# A minibinder for an archaeal DNA polymerase sliding clamp

The binder covers a patch of the archaeal DNA polymerase sliding clamp where an exposed strand edge runs beside a helix. The strand offers backbone hydrogen bonds, hydrophobic side chains lie between strand and helix, and charged residues line the rim. All structures and binding effects described here are computed, and none is measured.

Target sequence: MRLIESSASDTPLPKISYDAKIGLTSTAFDKILGDVQVVSDYLTITATPSKAEFSGKGDSGEVVIDLEKGMEELTDISVEQDSTGTYSLEYLNPIVKAVGTSAGSVTCEYSTAKPLRIEFKVANMGRIHFYLAPRVES

Starting binder sequence: SEEGLLIYVTVKDENGNETYYPILFFFEFFEDVSEEEREEFKKELKKKVKEALSLMKKLKAALRQ

Backbone model:
């Protein structure tokens, strides 16, 4: 099935503004998701200007993985406002495993309580992205 | 410059129950990537996503035991 692509025009398109942008290697992201999945069906991402934190908490324990500015795995971090989002691993983990073998890096963009935009850079092919709705905290 | 593709992936569990996964991908292919290469990439992506979802569902079922 194919959707109508948006066309370039002289009329400016609305820009989606995200408070946090985190770039990391696909290998690191895959490992993080695998580790979080051990304890939780959900991934929580917390970002400050110098640190991206990936976490999950469940009955069997808690996993917290910090990537700080300067670490090789953290390829980009740009945070306009401290941001926290929680997202289901049900789609995320399988997609990252499927695409990650073809992509060297991944970028996560989000704002608190808003959809997560995930973009993969695939060598010689281009870019692919998708969106995940956030979980409402209860 | 962008192409949207909605991929429907059907996963059957060991009891024969079907789960549909509607996943919407957006592609920005480099200009020199042919239509044949684009279609093959989309086909392989769909296959890989289906395999990964099926594996994850089997693992979740096993852990419920």
């Amino acid at each position: 099935m194919r959707l109508i692509e948006s066309s370039a025009s002289d009329t400016p398109l609305p820009k989606i503004s995200y408070d946090a942008k985190i770039g990391l290697t696909s290998t690191a992201f895959d490992k993080i998701l695998g580790d979080v999945q051990v304890v939780s069906d959900y991934l929580t991402i917390t970002a400050t200007p110098s640190k991206a934190e990936f976490s999950g908490k469940g009955d069997s324990g808690e996993v917290v993985i910090d990537l700080e500015k300067g670490m090789e795995e953290l390829t980009d971090i740009s945070v306009e406002q401290d941001s926290t989002g929680t997202y289901s691993l049900e789609y995320l983990n399988p997609i990252v495993k499927a695409v990650g073998t073809s992509a060297g890096s991944v970028t996560c963009e989000y704002s608190t309580a808003k959809p997560l935009r995930i973009e993969f850079k695939v060598a010689n092919m281009g870019r692919i992205h998708f969106y995940l709705a956030p979980r409402v905290e209860s | 410059s962008e192409e949207g593709l909605l991929i429907y992936v059907t996963v059957k569990d060991e009891n024969g129950n079907e789960t549909y996964y509607p996943i919407l991908f957006f592609f920005e292919f480099f200009e020199d990537v042919s239509e044949e290469e684009r279609e093959e990439f989309k086909k392989e992506l769909k296959k890989k996503v289906k395999e990964a979802l099926s594996l994850m569902k089997k693992l979740k079922a096993a852990l419920r035991q």

At the start, binder Phe26, Glu28 and Phe30 make backbone hydrogen bonds to target His129, Arg127 and Met125. Binder Phe25 rests against target Ile95, Ile128 and Phe130, while the binder's helix crosses target Pro94 and Ala98. Each step makes substitutions in the incumbent, the best binder so far, and is judged against it. Residues belong to the binder unless marked as the target's.

Step 1. Glu2 to Thr, Leu5 to Ile and Leu53 to Arg are together computed to be unfavorable. Arg53, in the helix, keeps leucine's contact with target Pro94 and adds target Met1. The binder shifts, its first strand pairs with the target's N-terminal segment, and Met56 leaves target Gln37 and Pro94. A charged side chain may suit position 53 poorly, though its effect is not isolated. The starting design stays.

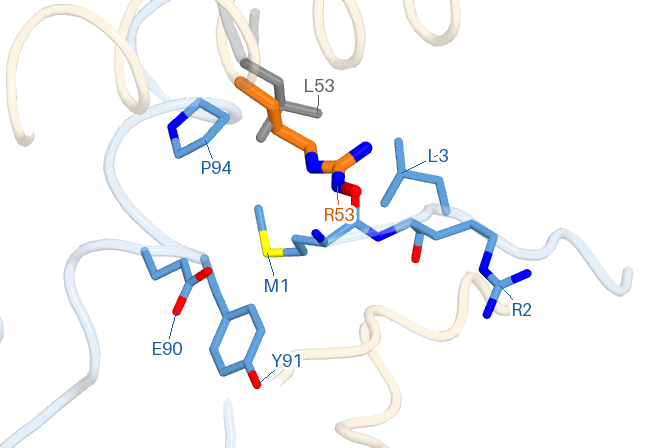
Leu53 to Arg near target Met1, Glu90, Tyr91 and Pro94, with the old side chain gray, the new one orange and target residues blue. The close-ups each come from a single predicted structure, whose polar contacts are dashed; the text follows the consensus of the predictions, so the two can differ.

Step 2. Leu24 to Val, Phe26 to Asn and Leu53 to His are computed to be neutral, and are not kept. On the second strand, Asn26 loses the ring's contact with target Tyr131 but retains the backbone bond to target His129, which needs no particular side chain. Val24 remains peripheral, and His53 still meets target Pro94. In the shifted pose, a salt bridge from Lys60 to target Glu90 may offset the lost packing.

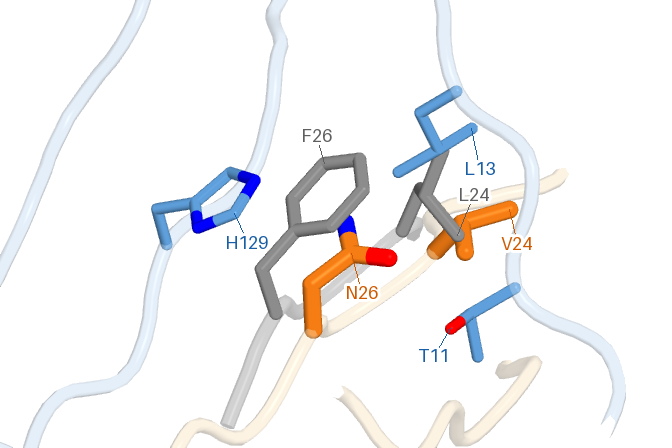
Phe26 to Asn and Leu24 to Val near target Thr11, Leu13 and His129, with the old binder overlaid on the new pose.

Step 3. Leu5 to Glu, Leu45 to Lys and Ala52 to Lys are computed to be strongly unfavorable, and are discarded. The variant cannot be placed reliably, so its contacts are unknown. In the incumbent, Leu45 grazes target Val99 and Ile128, and Ala52 sits on target Pro94. Putting charges beside these nonpolar residues is a plausible cost.

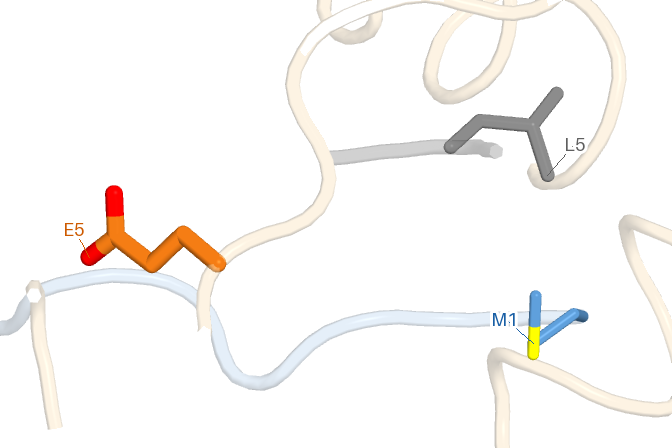
Leu5 to Glu with target Met1, the variant overlaid on the earlier design's pose.

Step 4. Phe30 to Leu alone is computed to be neutral. Although the pose moves, this loop residue still lies against target Asn124, Met125 and Gly126 and keeps its backbone bond. The aromatic ring therefore seems dispensable. The incumbent is unchanged.

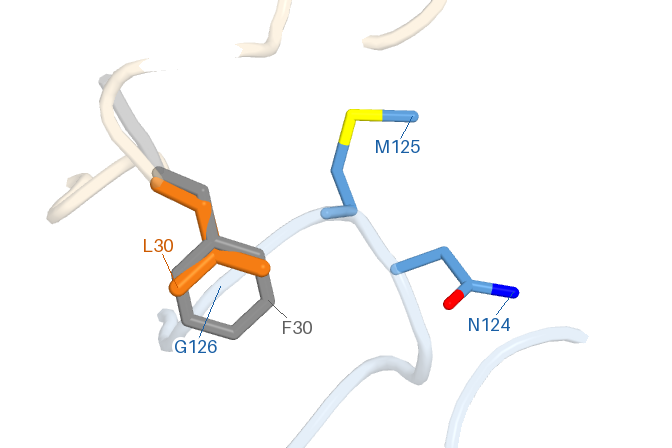
Phe30 to Leu beside target Asn124, Met125 and Gly126, with the old binder overlaid on the new pose.

Step 5. For Leu6 to Ile, the computed effect is neutral. Leu6, in the first strand, has no lasting contact with the target, and Ile6 only brushes target Ile4 and Glu5 as the binder shifts. Exchanging similar side chains at the margin apparently matters little, and Leu6 stays.

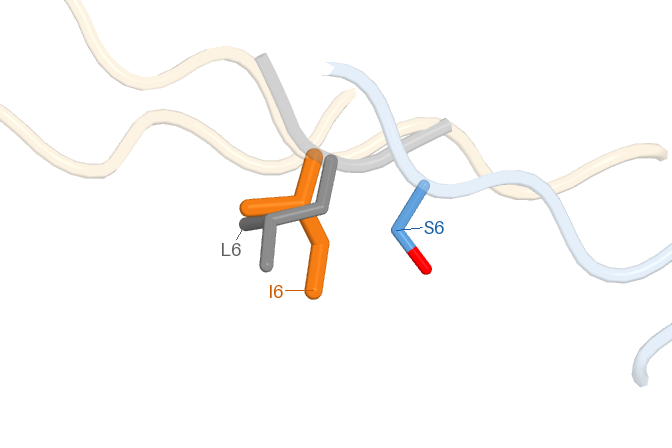
Leu6 to Ile near target Ser6, with the old binder overlaid on the new pose.

Step 6. Glu28 to Thr, Phe30 to Leu and Ala52 to Glu are computed to be favorable, and all enter the incumbent. Thr28 removes a negative charge close to target Glu119, keeps the backbone bond to target Arg127 and now packs against that residue. Glu52 extends alanine's contact with target Pro94 to target Lys97 and Ala98, bringing an acid near a base. Since Leu30 alone is neutral, better charge matching and packing at 28, 52 or both probably explain the gain.

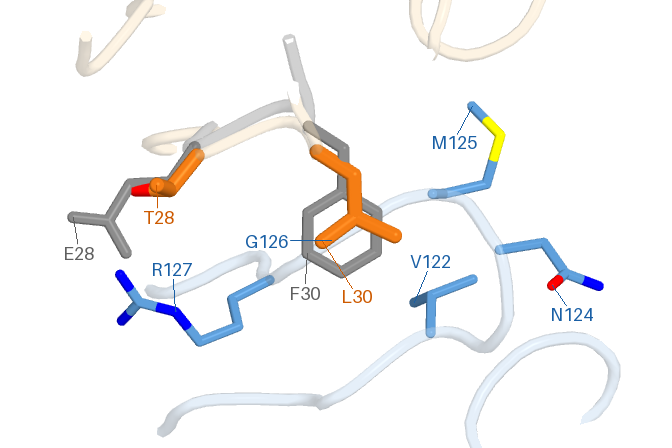
Phe30 to Leu and Glu28 to Thr beside target Asn124, Met125, Gly126 and Arg127.

Step 7. Leu53 to Phe is computed to be favorable and is carried forward. Where leucine reaches only target Pro94, the ring also covers target Tyr91 and Ile95. Leu45 and Val49 gain contacts with target Val99 and Ala98, respectively, and Lys60 forms a salt bridge with target Glu90. Here the credit belongs to one substitution, probably because a broad nonpolar ring fills this part of the surface more fully.

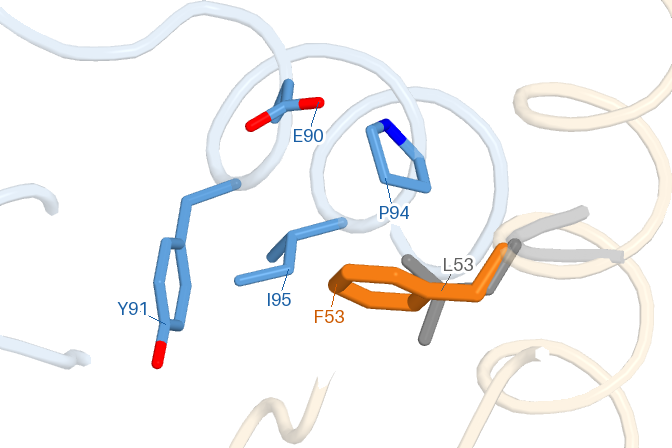
Leu53 to Phe among target Glu90, Tyr91, Pro94 and Ile95.

Step 8. The combination of Phe26 to Gln, Leu30 to Gln and Phe41 to Leu is computed to be strongly unfavorable, and is dropped. Gln26 adds a hydrogen bond to target His129 but loses target Leu3 and Tyr131, while Gln30 loses target Gly126. In the helix, Leu41 keeps target Met125 but no longer reaches target Val122 or Ile128, and Phe29 comes away from target Met125. Because step 2 tolerates a polar residue at 26, thinner packing around this methionine is the likelier cause.

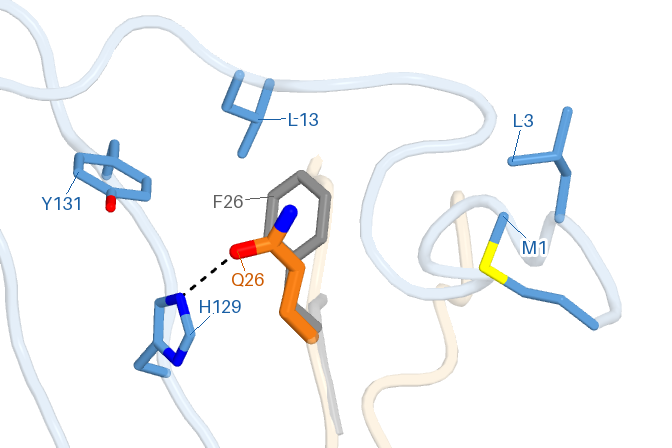
Phe26 to Gln near target Leu3, Leu13, His129 and Tyr131.

Step 9. Val33 to Ile, Met56 to Ile and Leu59 to Asn are computed to be neutral, leaving the incumbent in place. Loop residue 33 touches target Met125 either way. Ile56 holds target Pro94 and trades target Gln37 and Asn93 for target Glu90. Asn59 gives up only a glancing contact, and Leu63 picks up target Gln37, so the changes may simply balance.

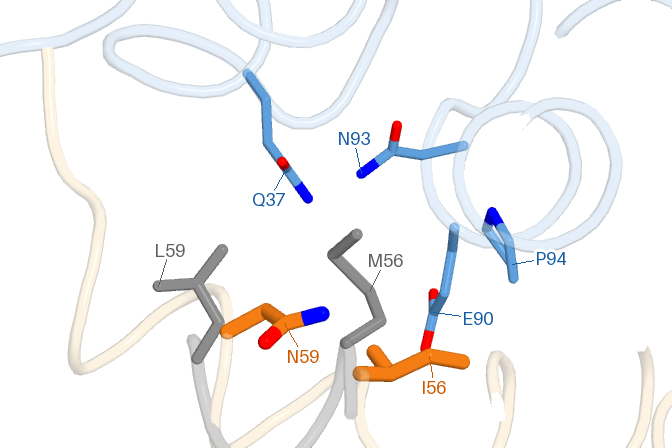
Met56 to Ile and Leu59 to Asn near target Gln37, Glu90, Asn93 and Pro94.

Step 10. Together, Ser1 to Val, Val49 to Tyr and Glu52 to Ile are computed to be unfavorable, and none is retained. Val1 makes no stable contact. Tyr49 meets target Pro94 and Ile95 instead of target Ala98, while Phe53 loses target Ile95, suggesting that the rings compete for space. Ile52 keeps glutamate's neighbors but cannot complement the charge of target Lys97, and Lys60 loses its salt bridge. Either helix substitution could be responsible.

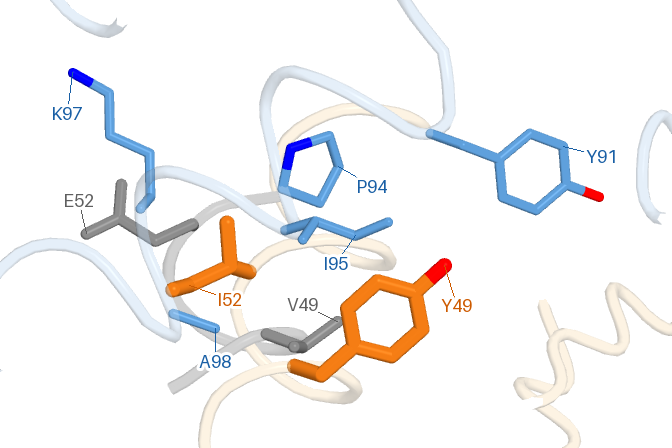
Glu52 to Ile and Val49 to Tyr beside target Pro94, Ile95, Lys97 and Ala98.

Step 11. Ser1 to Phe, Phe29 to Ile and Met56 to Val are computed to be unfavorable by a large margin, so the incumbent stands. Phe1 finds no steady partner, and Ile29 scarcely reaches target Met125. Val56 retains only target Pro94, while Leu45 loses target Val99 and Lys60 its bridge to target Glu90. Valine is short and a poor helix former, which may loosen this region, but its share of the loss is unknown.

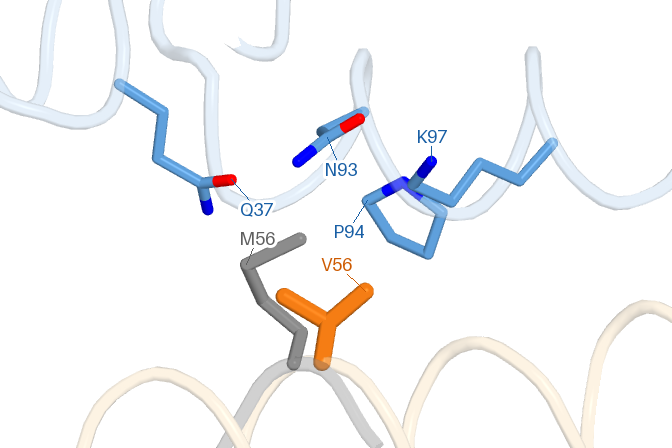
Met56 to Val near target Gln37, Asn93, Pro94 and Lys97.

Step 12. Leu30 to Tyr is computed to be neutral and is not adopted. Tyrosine keeps the packing against target Asn124, Met125 and Gly126, along with the backbone bond. Its ring and hydroxyl add no new contact.

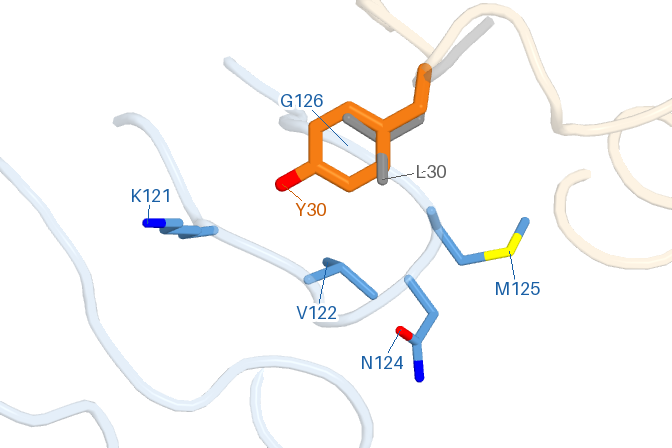
Leu30 to Tyr beside target Lys121, Val122, Asn124, Met125 and Gly126.

Step 13. Changing Leu30 to Phe, the starting residue, is computed to be neutral, and Leu30 remains. The contacts are again unchanged. With leucine, tyrosine and phenylalanine faring alike, the loop seems indifferent to the exact shape of a bulky side chain here.

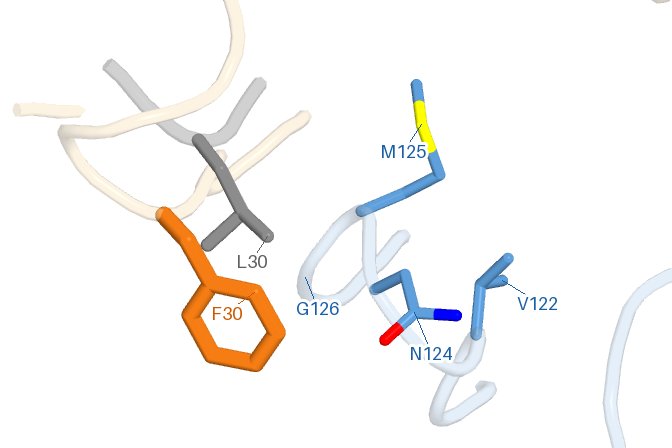
Leu30 to Phe beside target Val122, Asn124, Met125 and Gly126.

Step 14. Gly4 to Pro, Phe27 to Leu and Ala62 to Leu are computed to be favorable, giving a new incumbent. Leu27 rests on target Ile128 as phenylalanine does, and neither Pro4 nor Leu62 contacts the target consistently. Glu2 gains target His129 and Phe25 gains target Val99, while Leu30 loses target Gly126 and Leu45 loses target Val99. These exchanges do not clearly explain the gain, which might instead arise within the binder's own fold.

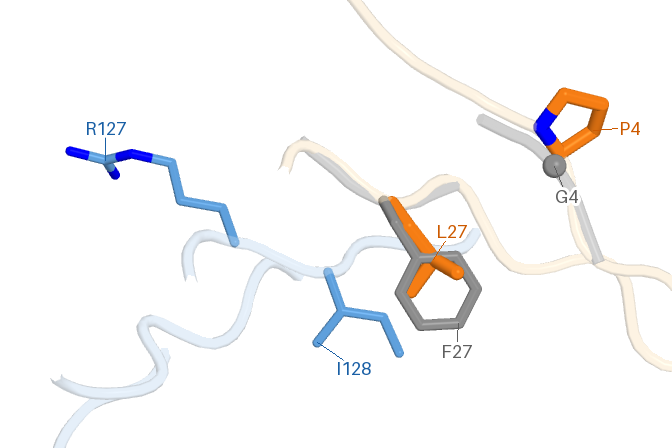
Phe27 to Leu and Gly4 to Pro, with target Arg127 and Ile128.

Step 15. Lys12 to Pro, Leu27 to Phe and Leu45 to Phe are computed to be neutral, and are set aside. Position 12 is off the interface, and both new rings meet target Ile128, as the leucines do. Val11 gains target Glu90 and Tyr91, while Tyr21 loses its hydrogen bond to target Glu90. Restoring Phe27 without a net cost cautions against crediting step 14 to Leu27 alone.

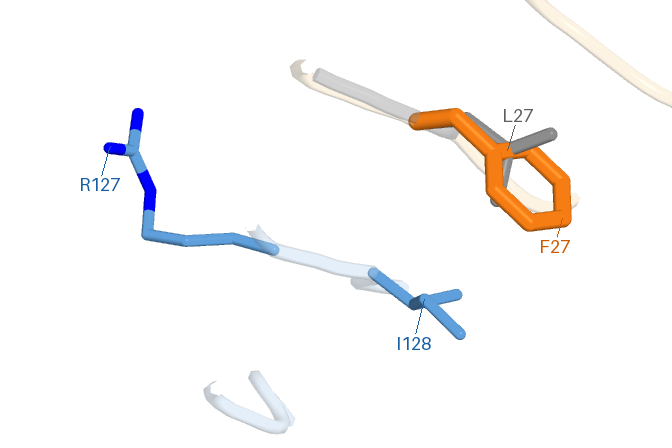
Leu27 to Phe beside target Arg127 and Ile128.

Step 16. With Pro22 to Tyr, Lys48 to His and Leu59 to Arg, the outcome is computed to be neutral, and the incumbent holds. Position 22 still only grazes target Tyr91. His48 keeps target Ala98 but loses the hydrogen bond to target Thr101, and Arg59 lies against target Lys97 despite their like charges. Water may soften both changes at the rim.

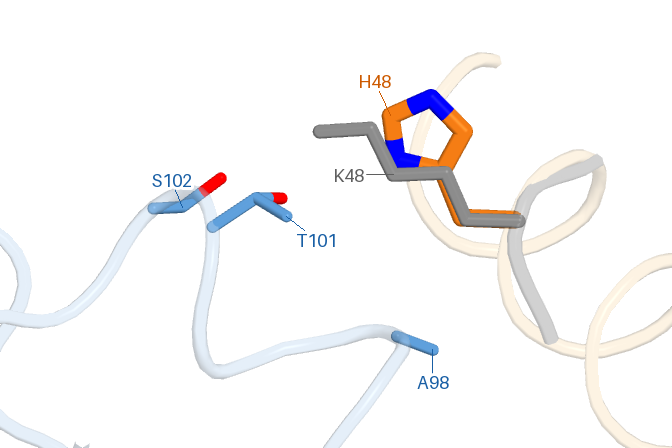
Lys48 to His near target Ala98, Thr101 and Ser102.

Step 17. Tyr20 to Ser, Pro22 to Met and Phe29 to Val are computed to be neutral, and are not carried forward. Positions 20 and 22 at most brush target Tyr91. Val29 largely withdraws from target Met125, Glu2 leaves target His129, and Lys60 loses a salt bridge that the incumbent makes with target Asp41. The contacts do not explain this tolerance, but it suggests that losing the Phe29 ring is not enough to account for step 11.

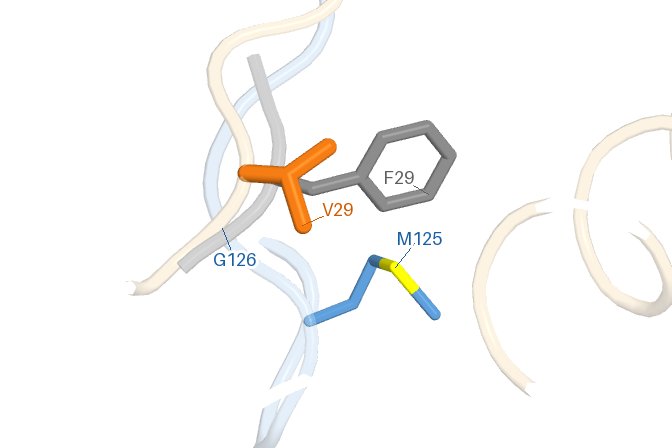
Phe29 to Val beside target Met125 and Gly126.

Step 18. Glu52 to Ala, Phe53 to Leu and Lys57 to Glu are computed to be unfavorable, and are rejected. Positions 52 and 53 fall back to touching only target Pro94, giving up target Tyr91, Ile95, Lys97 and Ala98. Reversing the charge at 57 removes its salt bridge to target Glu90. The result agrees with steps 6 and 7, although packing and charge effects cannot be separated here.

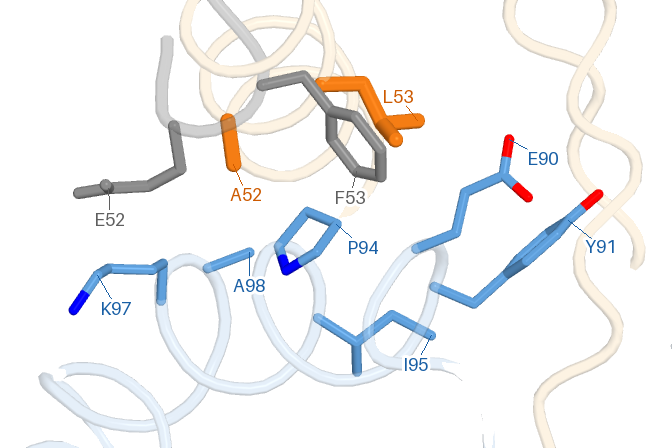
Phe53 to Leu and Glu52 to Ala near target Tyr91, Pro94, Ile95, Lys97 and Ala98.

The best design is the incumbent from step 14, computed to be far more favorable than the start, with a confidently predicted interface. It carries Gly4 to Pro, Phe27 to Leu, Glu28 to Thr, Phe30 to Leu, Ala52 to Glu, Leu53 to Phe and Ala62 to Leu.

Final binder sequence: SEEPLLIYVTVKDENGNETYYPILFFLTFLEDVSEEEREEFKKELKKKVKEEFSLMKKLKALLRQ

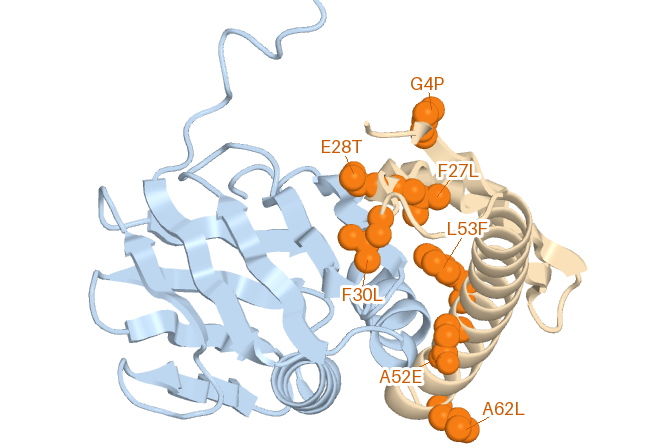
The whole final complex, with the target pale blue, the binder pale orange and side chains that differ from the start as orange spheres.

Against this target, the predictions favor a binder whose backbone at 26, 28 and 30 pairs with target His129, Arg127 and Met125. Uncharged threonine appears to suit 28, and leucine, phenylalanine or tyrosine serves at 30. Hydrophobic side chains support this pairing: Ile23 and Phe25, never varied, cover target Ile95, leucine or phenylalanine at 27 and 45 meets target Ile128, and Phe41 covers target Val122 and Met125.

Along the helix, the clearest predicted preference is phenylalanine at 53, spanning target Tyr91, Pro94 and Ile95. Combined substitutions also point, less certainly, to a compact residue at 49, glutamate at 52 near target Lys97, methionine or isoleucine at 56, and lysines at 57 and 60 facing target Glu90. With the same caution, the predictions favor avoiding positive charges at 45, 52 and 53, acids at 28 and 57, a bulky ring at 49, valine at 56, and simultaneous losses of hydrophobic packing around target Met125.